# Sequence Variants of a Nanobody Against a Pseudoalteromonas Lipoprotein

The target is a lipoprotein from Pseudoalteromonas; the binder is a nanobody. Residues in both are numbered sequentially along the chain shown.

Target sequence: MKKCLFFSLFPFFIFGCATPYKPNGMGGGYDDWKLGEGLYRVAFHGNGHSTKQQVNDYWHRRSSELCNGDYEVLEVHKTVSVMGISGELSSSLSVNQEAEIPIQIGKIQCL

Starting nanobody sequence: QVQLQESGGGLVQAGGSLRLSCAASGNTSSISSMGWYRQAPGKEREFVAAIIIVGITFYADSVKGRFTISRDNAKNTVYLQMNSLKPEDTAVYYCASNGERYWGQGTQVTVSS

Predicted complex (target, then binder):
Amino acid sequence: MKKCLFFSLFPFFIFGCATPYKPNGMGGGYDDWKLGEGLYRVAFHGNGHSTKQQVNDYWHRRSSELCNGDYEVLEVHKTVSVMGISGELSSSLSVNQEAEIPIQIGKIQCL
Amino acid sequence: QVQLQESGGGLVQAGGSLRLSCAASGNTSSISSMGWYRQAPGKEREFVAAIIIVGITFYADSVKGRFTISRDNAKNTVYLQMNSLKPEDTAVYYCASNGERYWGQGTQVTVSS
Repeated sequence: MKKCLFFSLFPFFIFGCATPYKPNGMGGGYDDWKLGEGLYRVAFHGNGHSTKQQVNDYWHRRSSELCNGDYEVLEVHKTVSVMGISGELSSSLSVNQEAEIPIQIGKIQCL
Repeated sequence: QVQLQESGGGLVQAGGSLRLSCAASGNTSSISSMGWYRQAPGKEREFVAAIIIVGITFYADSVKGRFTISRDNAKNTVYLQMNSLKPEDTAVYYCASNGERYWGQGTQVTVSS
């Protein structure tokens, strides 16, 4: 799990970001689609701070919540979304970088 | 808040084609996925197709190979190209975004035999 650090220096403090467990939106989250009786497709979207392990753990958490218990995994696809990050460090220097954002999508059958 | 508006429904003969559109407005930068559901009279709403913003698509088995979902990011619009239409495809088709979080009003598709 990526460590979010609350570090406070007077008068400054720095917030790190964990992967949020919430409906998908800013910072990531889950999407789910009901495909039939007890059958769902589930996606979990990370952010630039997320590990594949965190996304996998949250994917399984959402799957368990949808089924209110156990489920069988029928399909899993793990991929990344590439997000361009650019910025200006000085008047003569700029930075362009890409961040890999993990995404896990799969299909489950509630038991 | 995201608002979704479907268009392109209508009456078509079996074997024909239609293209549905769903235009999104409002807080479109928050959209993570868009998709289509349908509901025939007296039946439960069922999943048809979805596209996730990174381009991954998936389909219900009943439409795979006949329907194609695509997205125009510049217009915040998703399309459903429906080919080889059958009478059992007759339904109100609903656009949804962010999984099943936001819904349009629906557009009627009627496939005559």

All structures and binding outcomes below are computed rather than measured, so experiments might show something different.

## Isoleucine in place of Thr28

Thr28 lies in CDR1 of the binder and has no steady contact with the target. The mutation exchanges a small polar side chain for a larger, nonpolar one.

This variant is flagged as probably indistinguishable from the incumbent, here the starting design, which stays in place. Ile28 finds no steady target contact either, which probably explains why the exchange matters so little.

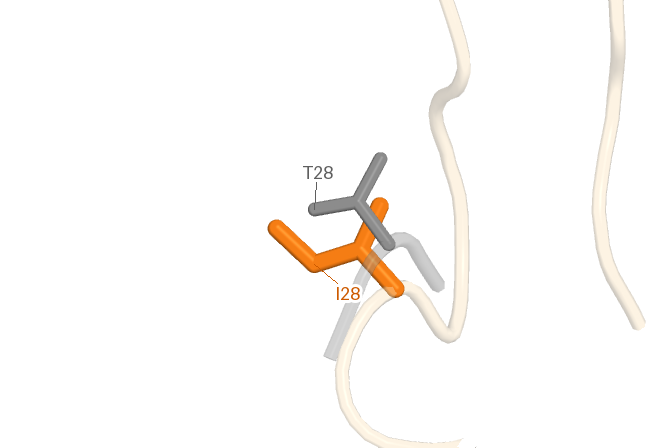
Isoleucine in place of the binder's Thr28, with the old side chain in gray and the new one in orange; no target residue (blue elsewhere) is close enough to be drawn. The close-ups each come from a single predicted structure, whose polar contacts are dashed; the text goes by what most predictions agree on, which may be fewer bonds.

## Phenylalanine in place of Ser33 and Ile56, glutamine in place of Arg101

Three binder loops change together. In the incumbent, Ser33 (CDR1) rests against the target's Trp33, Ile56 (CDR2) against its Ile105, and Arg101 (CDR3) against its Pro23.

With these three mutations, the binder may well bind the target far less avidly, and the incumbent stays. The model no longer places the binder with confidence, so the new contacts cannot be read. Crowding by the two bulky rings is one possible cause, but the variant does not show which mutation does the harm.

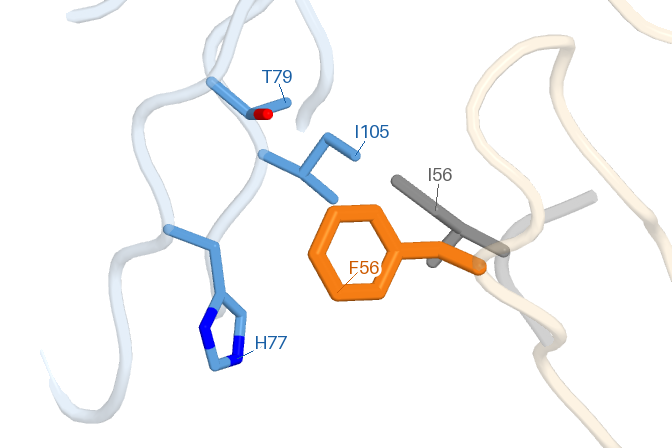
Phenylalanine in place of the binder's Ile56, near the target's His77, Thr79 and Ile105.

## Glycine in place of Glu100

Glu100, in CDR3, uses its side chain to hydrogen-bond to the backbone of the target's Lys34. Glycine has no side chain with which to do this.

By the model's reckoning, the glycine variant is a stronger binder than the incumbent, and it becomes the new one. Gly100 makes no steady contact itself. Instead, the binder's Tyr37 now hydrogen-bonds to the backbone of Lys34, Ser33 hydrogen-bonds to the target's Trp33, and Ala96 rests against that same tryptophan, while Ile52 lets go of it. Removing the larger, charged side chain possibly makes room for this rearrangement.

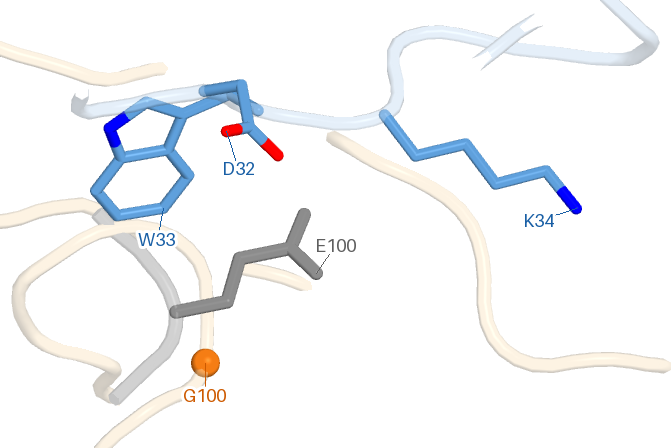
Glycine in place of the binder's Glu100, near the target's Asp32, Trp33 and Lys34.

## Asparagine in place of Ser32 and Ile56, isoleucine in place of Phe58

Ser32, in CDR1, hydrogen-bonds to the target's Asn24 and Asp31. In CDR2, Ile56 only grazes His77 and Ile105, whereas Phe58 lies against Trp33, Leu35 and Arg41 of the target.

This triple variant is flagged as probably far looser than the incumbent, which is kept. No reliable placement emerges, so its contacts remain unknown. The mutations put polar groups at a nonpolar position and remove an aromatic ring, but their separate effects cannot be told apart.

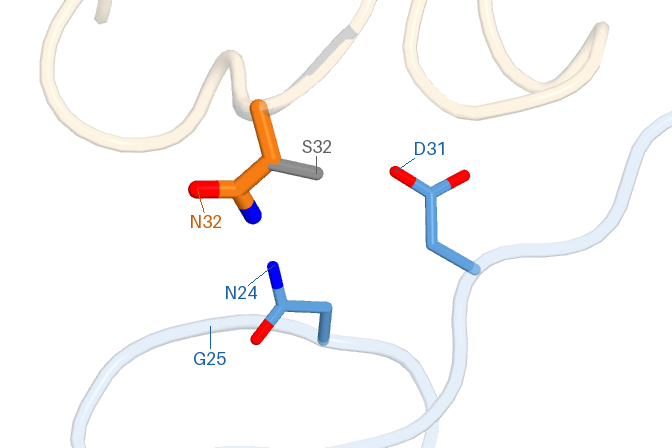
Asparagine in place of the binder's Ser32, laid onto the earlier design's pose, near the target's Asn24, Gly25 and Asp31.

## Asparagine in place of Ser33, threonine in place of Ile53, tyrosine in place of Gly99

Ser33 now hydrogen-bonds to the target's Asp31 and Trp33 and also rests against the tryptophan. Ile53, in CDR2, has only a loose contact with His45, and Gly99, in CDR3, sits lightly beside Asp32 and Trp33.

With this trio, the binder may well bind the target far less avidly, so none of the three mutations is carried forward. The predicted pose is too uncertain to interpret. Tyrosine is much bulkier than glycine and may not fit beside Asp32 and Trp33, though the combination leaves that unproven.

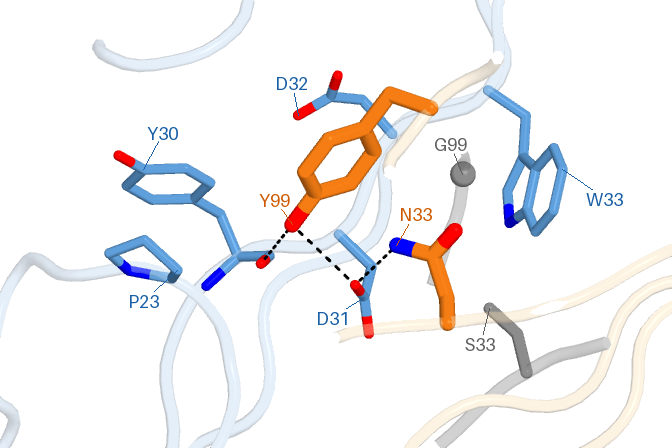
Tyrosine in place of the binder's Gly99 and asparagine in place of its Ser33, near the target's Pro23, Tyr30, Asp31, Asp32 and Trp33.

## Leucine in place of Gly99

Here Gly99 changes alone. It is the CDR3 residue lying lightly beside the target's Asp32 and Trp33, and leucine adds a branched, nonpolar side chain at that point.

By the model's reckoning, the leucine variant is a far weaker binder than the incumbent, which remains. The binder's position is again poorly defined. Since this is the only mutation, the loss belongs to it, and the likely reason is that the site has little room for a side chain.

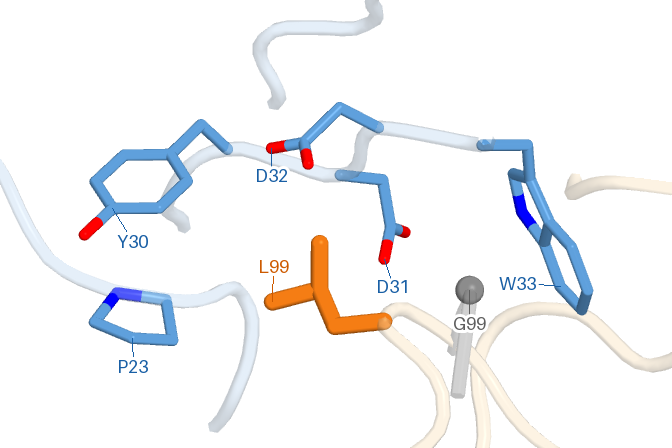
Leucine in place of the binder's Gly99, near the target's Pro23, Tyr30, Asp31, Asp32 and Trp33.

## Valine in place of Phe58

Phe58, in CDR2, spreads its aromatic ring against the target's Trp33, Leu35 and Arg41. Valine is also nonpolar but much smaller.

This variant is flagged as probably far looser than the incumbent, and Phe58 stays. The model offers no trustworthy pose from which to read Val58's contacts. Valine presumably offers too little surface to replace the ring.

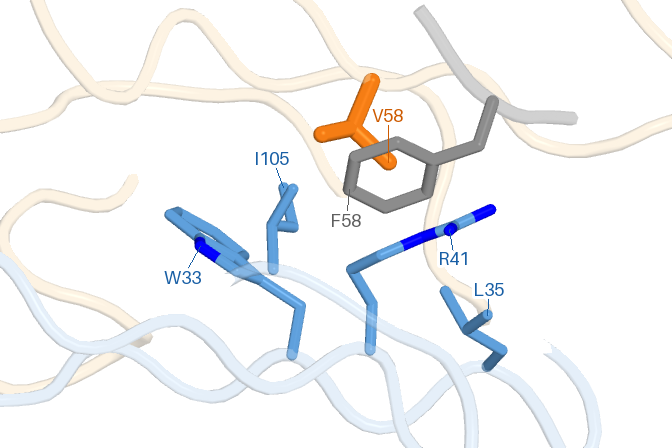
Valine in place of the binder's Phe58, near the target's Trp33, Leu35, Arg41 and Ile105.

## Threonine in place of Ile56

Ile56, in CDR2, makes only slight contact with the target's His77 and Ile105. Threonine is smaller and carries a hydroxyl group.

With threonine at position 56, the binder may well bind the target just as before; the incumbent is retained. Thr56 rests against Ile105, so the contact with that residue survives. Threonine's methyl group can probably supply the little nonpolar surface used here.

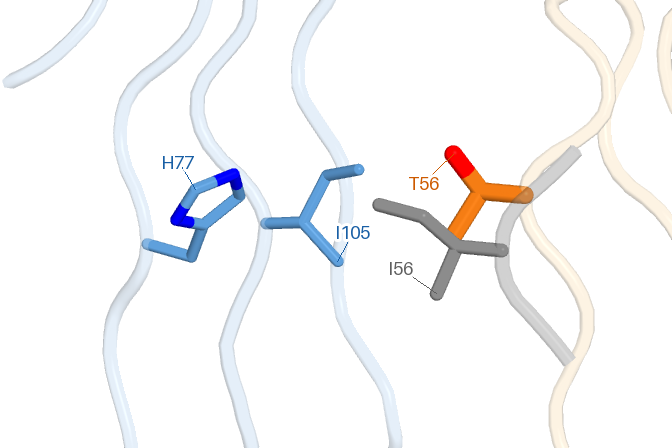
Threonine in place of the binder's Ile56, near the target's His77 and Ile105.

## Isoleucine in place of Thr28, phenylalanine in place of Ser29, threonine in place of Ile53

Thr28 and Ser29, neighbors in CDR1, have no steady target contact. Ile53, in CDR2, lightly touches the target's His45.

By the model's reckoning, the triple variant is a stronger binder than the incumbent, and all three mutations are carried forward. Ile28 and Phe29 still make no steady contact, while Thr53 loosely touches Asn24 and His45. Two contacts even disappear: Ser32's hydrogen bond to Asp31 and Ile52's packing against Ile105. The contacts therefore do not explain the gain, nor can it be assigned to any one mutation.

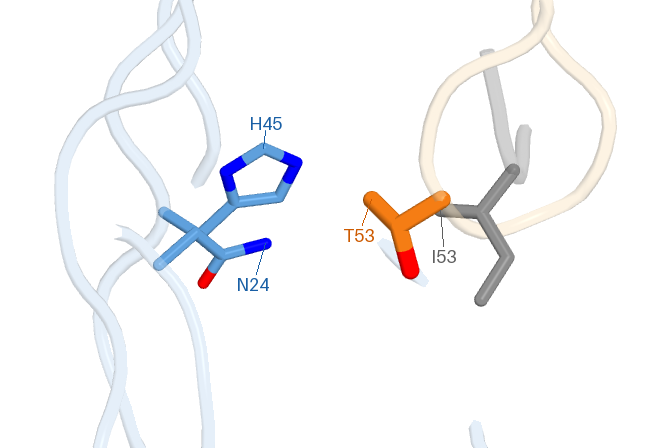
Threonine in place of the binder's Ile53, near the target's Asn24 and His45.

## Leucine in place of Phe58

The incumbent's Phe58 still lies against the target's Trp33, Leu35 and Arg41. Leucine is nonpolar and larger than valine, but not aromatic.

This variant is flagged as probably far looser than the incumbent, which holds its place. Leu58 keeps only the contact with Arg41. Ser32 gains hydrogen bonds to Asn24 and Asp31, yet these do not compensate. Losing the broad aromatic surface against Trp33 and Leu35 is the probable cause.

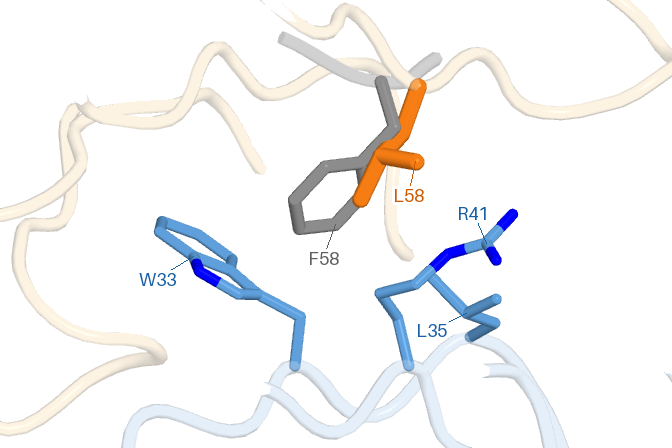
Leucine in place of the binder's Phe58, near the target's Trp33, Leu35 and Arg41.

## Aspartate in place of Ser33

Ser33, in CDR1, hydrogen-bonds to the target's Asp31 and Trp33 and rests against the latter. Aspartate is slightly larger and negatively charged.

With aspartate here, the binder may well bind the target less avidly, so Ser33 is kept. Asp33 still hydrogen-bonds to Trp33 and touches both target residues, and Ser32 gains a bond to Asp31, but Phe58 loses Leu35. The likely problem is repulsion between the new negative charge and that of the target's Asp31.

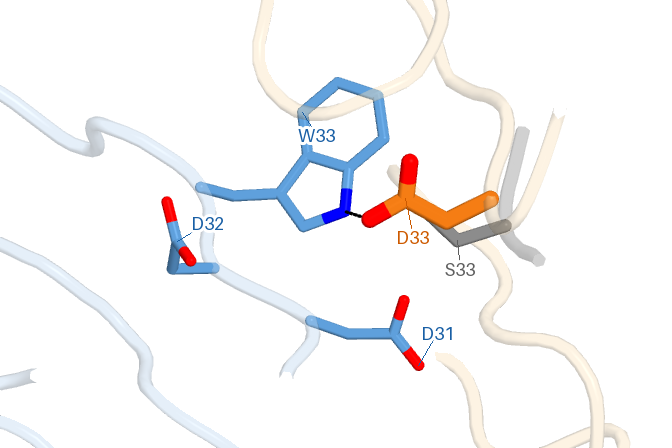
Aspartate in place of the binder's Ser33, near the target's Asp31, Asp32 and Trp33.

## Asparagine in place of Gly99

Gly99 remains in light contact with the target's Asp32 and Trp33. Asparagine brings a polar, uncharged side chain to this CDR3 position.

By the model's reckoning, the asparagine variant is a far weaker binder than the incumbent, which is unchanged. The complex cannot be placed confidently. As with leucine, added bulk is the simplest explanation, and polarity does not rescue it.

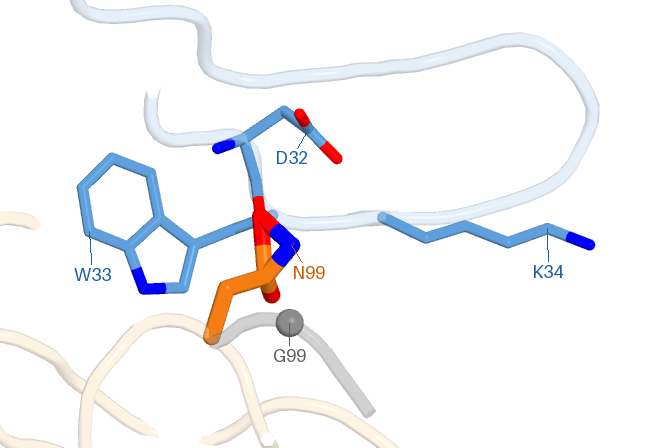
Asparagine in place of the binder's Gly99, near the target's Asp32, Trp33 and Lys34.

## Leucine in place of Ile52, isoleucine in place of Thr53, threonine in place of Val54

These CDR2 neighbors all touch the target lightly: Ile52 at Asp31, Trp33 and Ala43, Thr53 at Asn24 and His45, and Val54 at Ser81. The change at position 53 restores the starting residue.

This variant is flagged as probably looser than the incumbent, which stays. Leu52 settles against Ile105, Ile53 grazes His45, and Thr54 grazes His45 and Ile103; Ser32 also gains a hydrogen bond to Asp31. These contacts do not account for the loss, and the mutations cannot be separated.

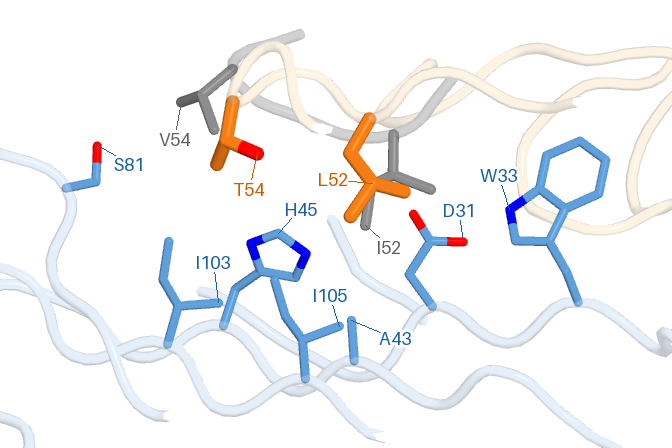
Leucine in place of the binder's Ile52 and threonine in place of its Val54, near the target's Asp31, Trp33, Ala43, His45, Ser81, Ile103 and Ile105.

## Histidine in place of Phe58

Phe58 again starts from its contacts with the target's Trp33, Leu35 and Arg41. Histidine retains an aromatic ring, but a smaller and more polar one.

With histidine at position 58, the binder may well bind the target less avidly, and phenylalanine is retained. His58 both touches and hydrogen-bonds to Arg41, but no longer reaches Trp33 or Leu35. The new polar contact probably does not repay the lost nonpolar ones.

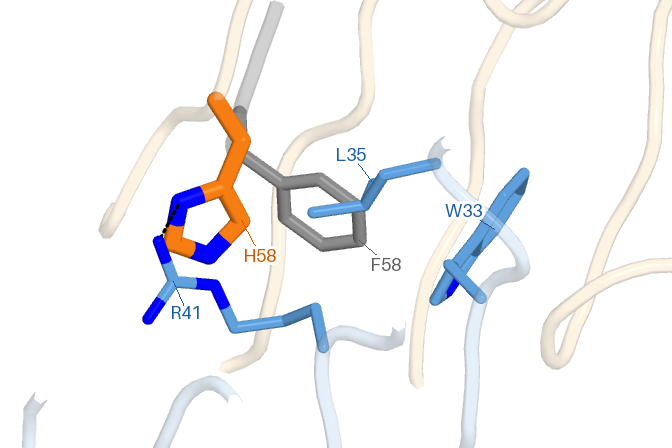
Histidine in place of the binder's Phe58, near the target's Trp33, Leu35 and Arg41.

## Isoleucine in place of Phe58

The same CDR2 phenylalanine, against Trp33, Leu35 and Arg41 of the target, now gives way to a branched, nonaromatic side chain.

By the model's reckoning, the isoleucine variant is a far weaker binder than the incumbent, which persists. Its pose is too unsure to yield contacts. Isoleucine is nonpolar, so the shortfall more likely lies in its smaller surface and missing ring.

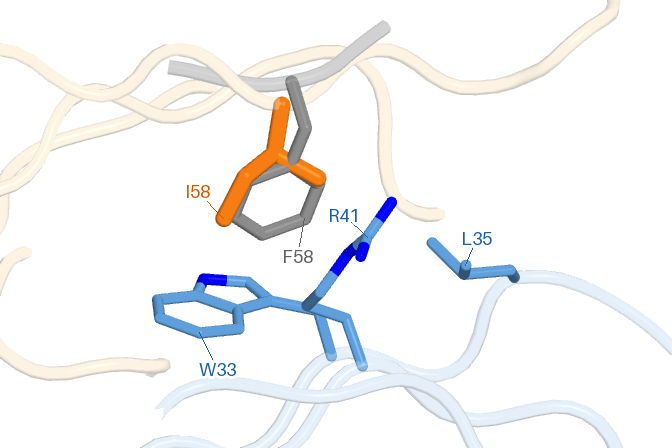
Isoleucine in place of the binder's Phe58, near the target's Trp33, Leu35 and Arg41.

## Serine in place of Asn98

Asn98, in CDR3, has loose contact with the target's Asp31, Asp32 and Trp33. Serine is smaller but still polar.

This variant is flagged as probably tighter than the incumbent, and Ser98 is carried forward. It hydrogen-bonds to Asp31 and to the backbone of Asp32, and rests against Asp31 and Trp33. Ser32 gains a hydrogen bond to Asn24 and Ile52 reaches His45, while Phe58 exchanges Trp33 and Leu35 for Ile105. A compact hydroxyl group probably suits this polar spot better than the longer amide.

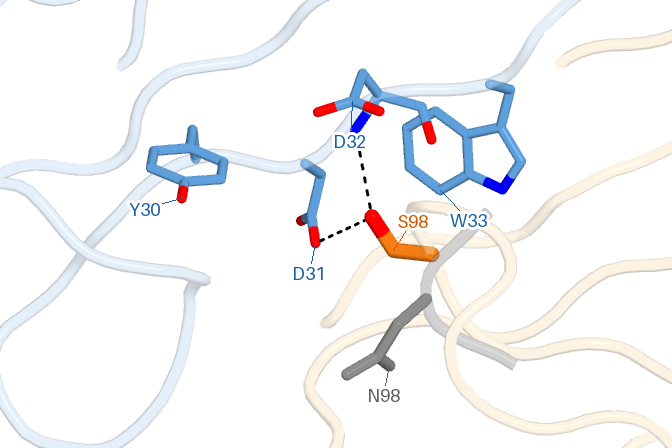
Serine in place of the binder's Asn98, near the target's Tyr30, Asp31, Asp32 and Trp33.

## Asparagine in place of Ala50, valine in place of Ile56, proline in place of Arg101

In CDR2, Ala50 rests against the target's Trp33 and Ile56 against its Ile105. In CDR3, Arg101 lies on Pro23.

With this set, the binder may well bind the target less avidly, and the incumbent stands. Asn50 keeps Trp33 and adds a hydrogen bond to Arg41, but Val56 and Pro101 have no steady contact. Ile52 also loses His45, and Ser98 its packing against Asp31. These losses plausibly outweigh the new bond, though no single mutation can be blamed.

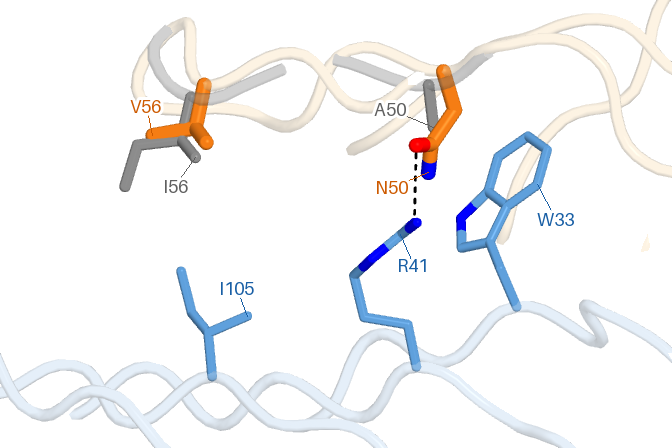
Asparagine in place of the binder's Ala50 and valine in place of its Ile56, near the target's Trp33, Arg41 and Ile105.

## Glycine in place of Ala50, leucine in place of Phe58, serine in place of Arg101

Ala50 and Arg101 hold the same contacts, with the target's Trp33 and Pro23. Phe58 now lies against Arg41 and Ile105.

By the model's reckoning, this variant is a far weaker binder than the incumbent, which is kept. No dependable pose remains to compare. All three side chains shrink, so lost contact surface is a reasonable suspicion, but the shares are unresolved.

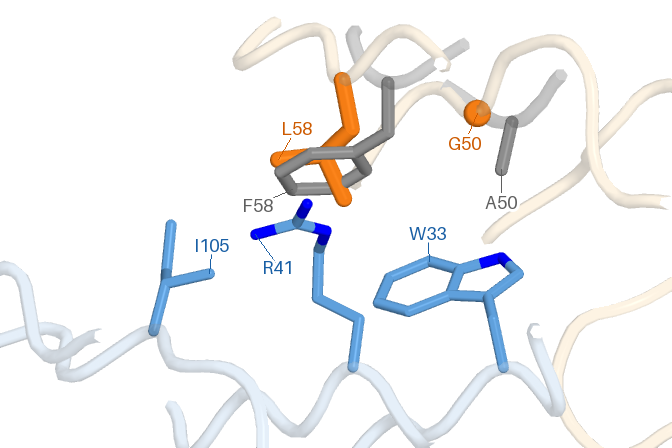
Leucine in place of the binder's Phe58 and glycine in place of its Ala50, near the target's Trp33, Arg41 and Ile105.

## The final design

The best design overall is the Ser98 variant, which also carries Ile28, Phe29, Thr53 and Gly100. It is predicted to bind far better than the starting nanobody, with moderate confidence in the modelled interface.

Final nanobody sequence: QVQLQESGGGLVQAGGSLRLSCAASGNIFSISSMGWYRQAPGKEREFVAAIITVGITFYADSVKGRFTISRDNAKNTVYLQMNSLKPEDTAVYYCASSGGRYWGQGTQVTVSS

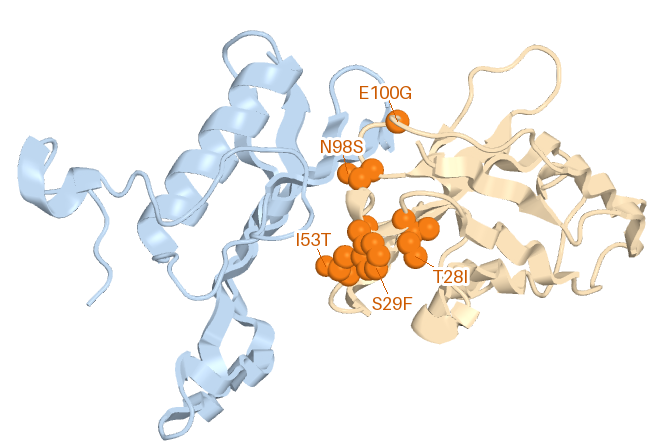
The whole final complex, with the target in pale blue, the binder in pale orange, and the side chains that differ from the start as orange spheres.

## What this target favors in a binder

The predictions favor a large aromatic, nonpolar side chain at binder position 58, facing the target's Trp33, Leu35, Arg41 and Ile105. Valine, leucine and isoleucine each cost a great deal there, and histidine costs less but still clearly. Position 99 favors glycine: leucine and asparagine each fail badly alone, so side chains are best avoided beside Asp32.

Near the target's Asp31 and Asp32, small polar groups look best. Serine suits position 98, and serine at 33 is preferred to aspartate, whose negative charge is a likely liability. Glycine is favored over glutamate at position 100, even though a hydrogen bond is lost.

Position 56 needs only modest nonpolar contact, since isoleucine and threonine perform alike. Small Ala50 against Trp33, and Arg101 against Pro23, seem worth keeping, but they change only in combinations, so that advice is tentative. The same caution applies to Ser32, Ile52 and Val54. Ile28, Phe29 and Thr53 are favored as a set; Ile28 alone makes no difference in the starting design, and the source of their joint benefit remains open.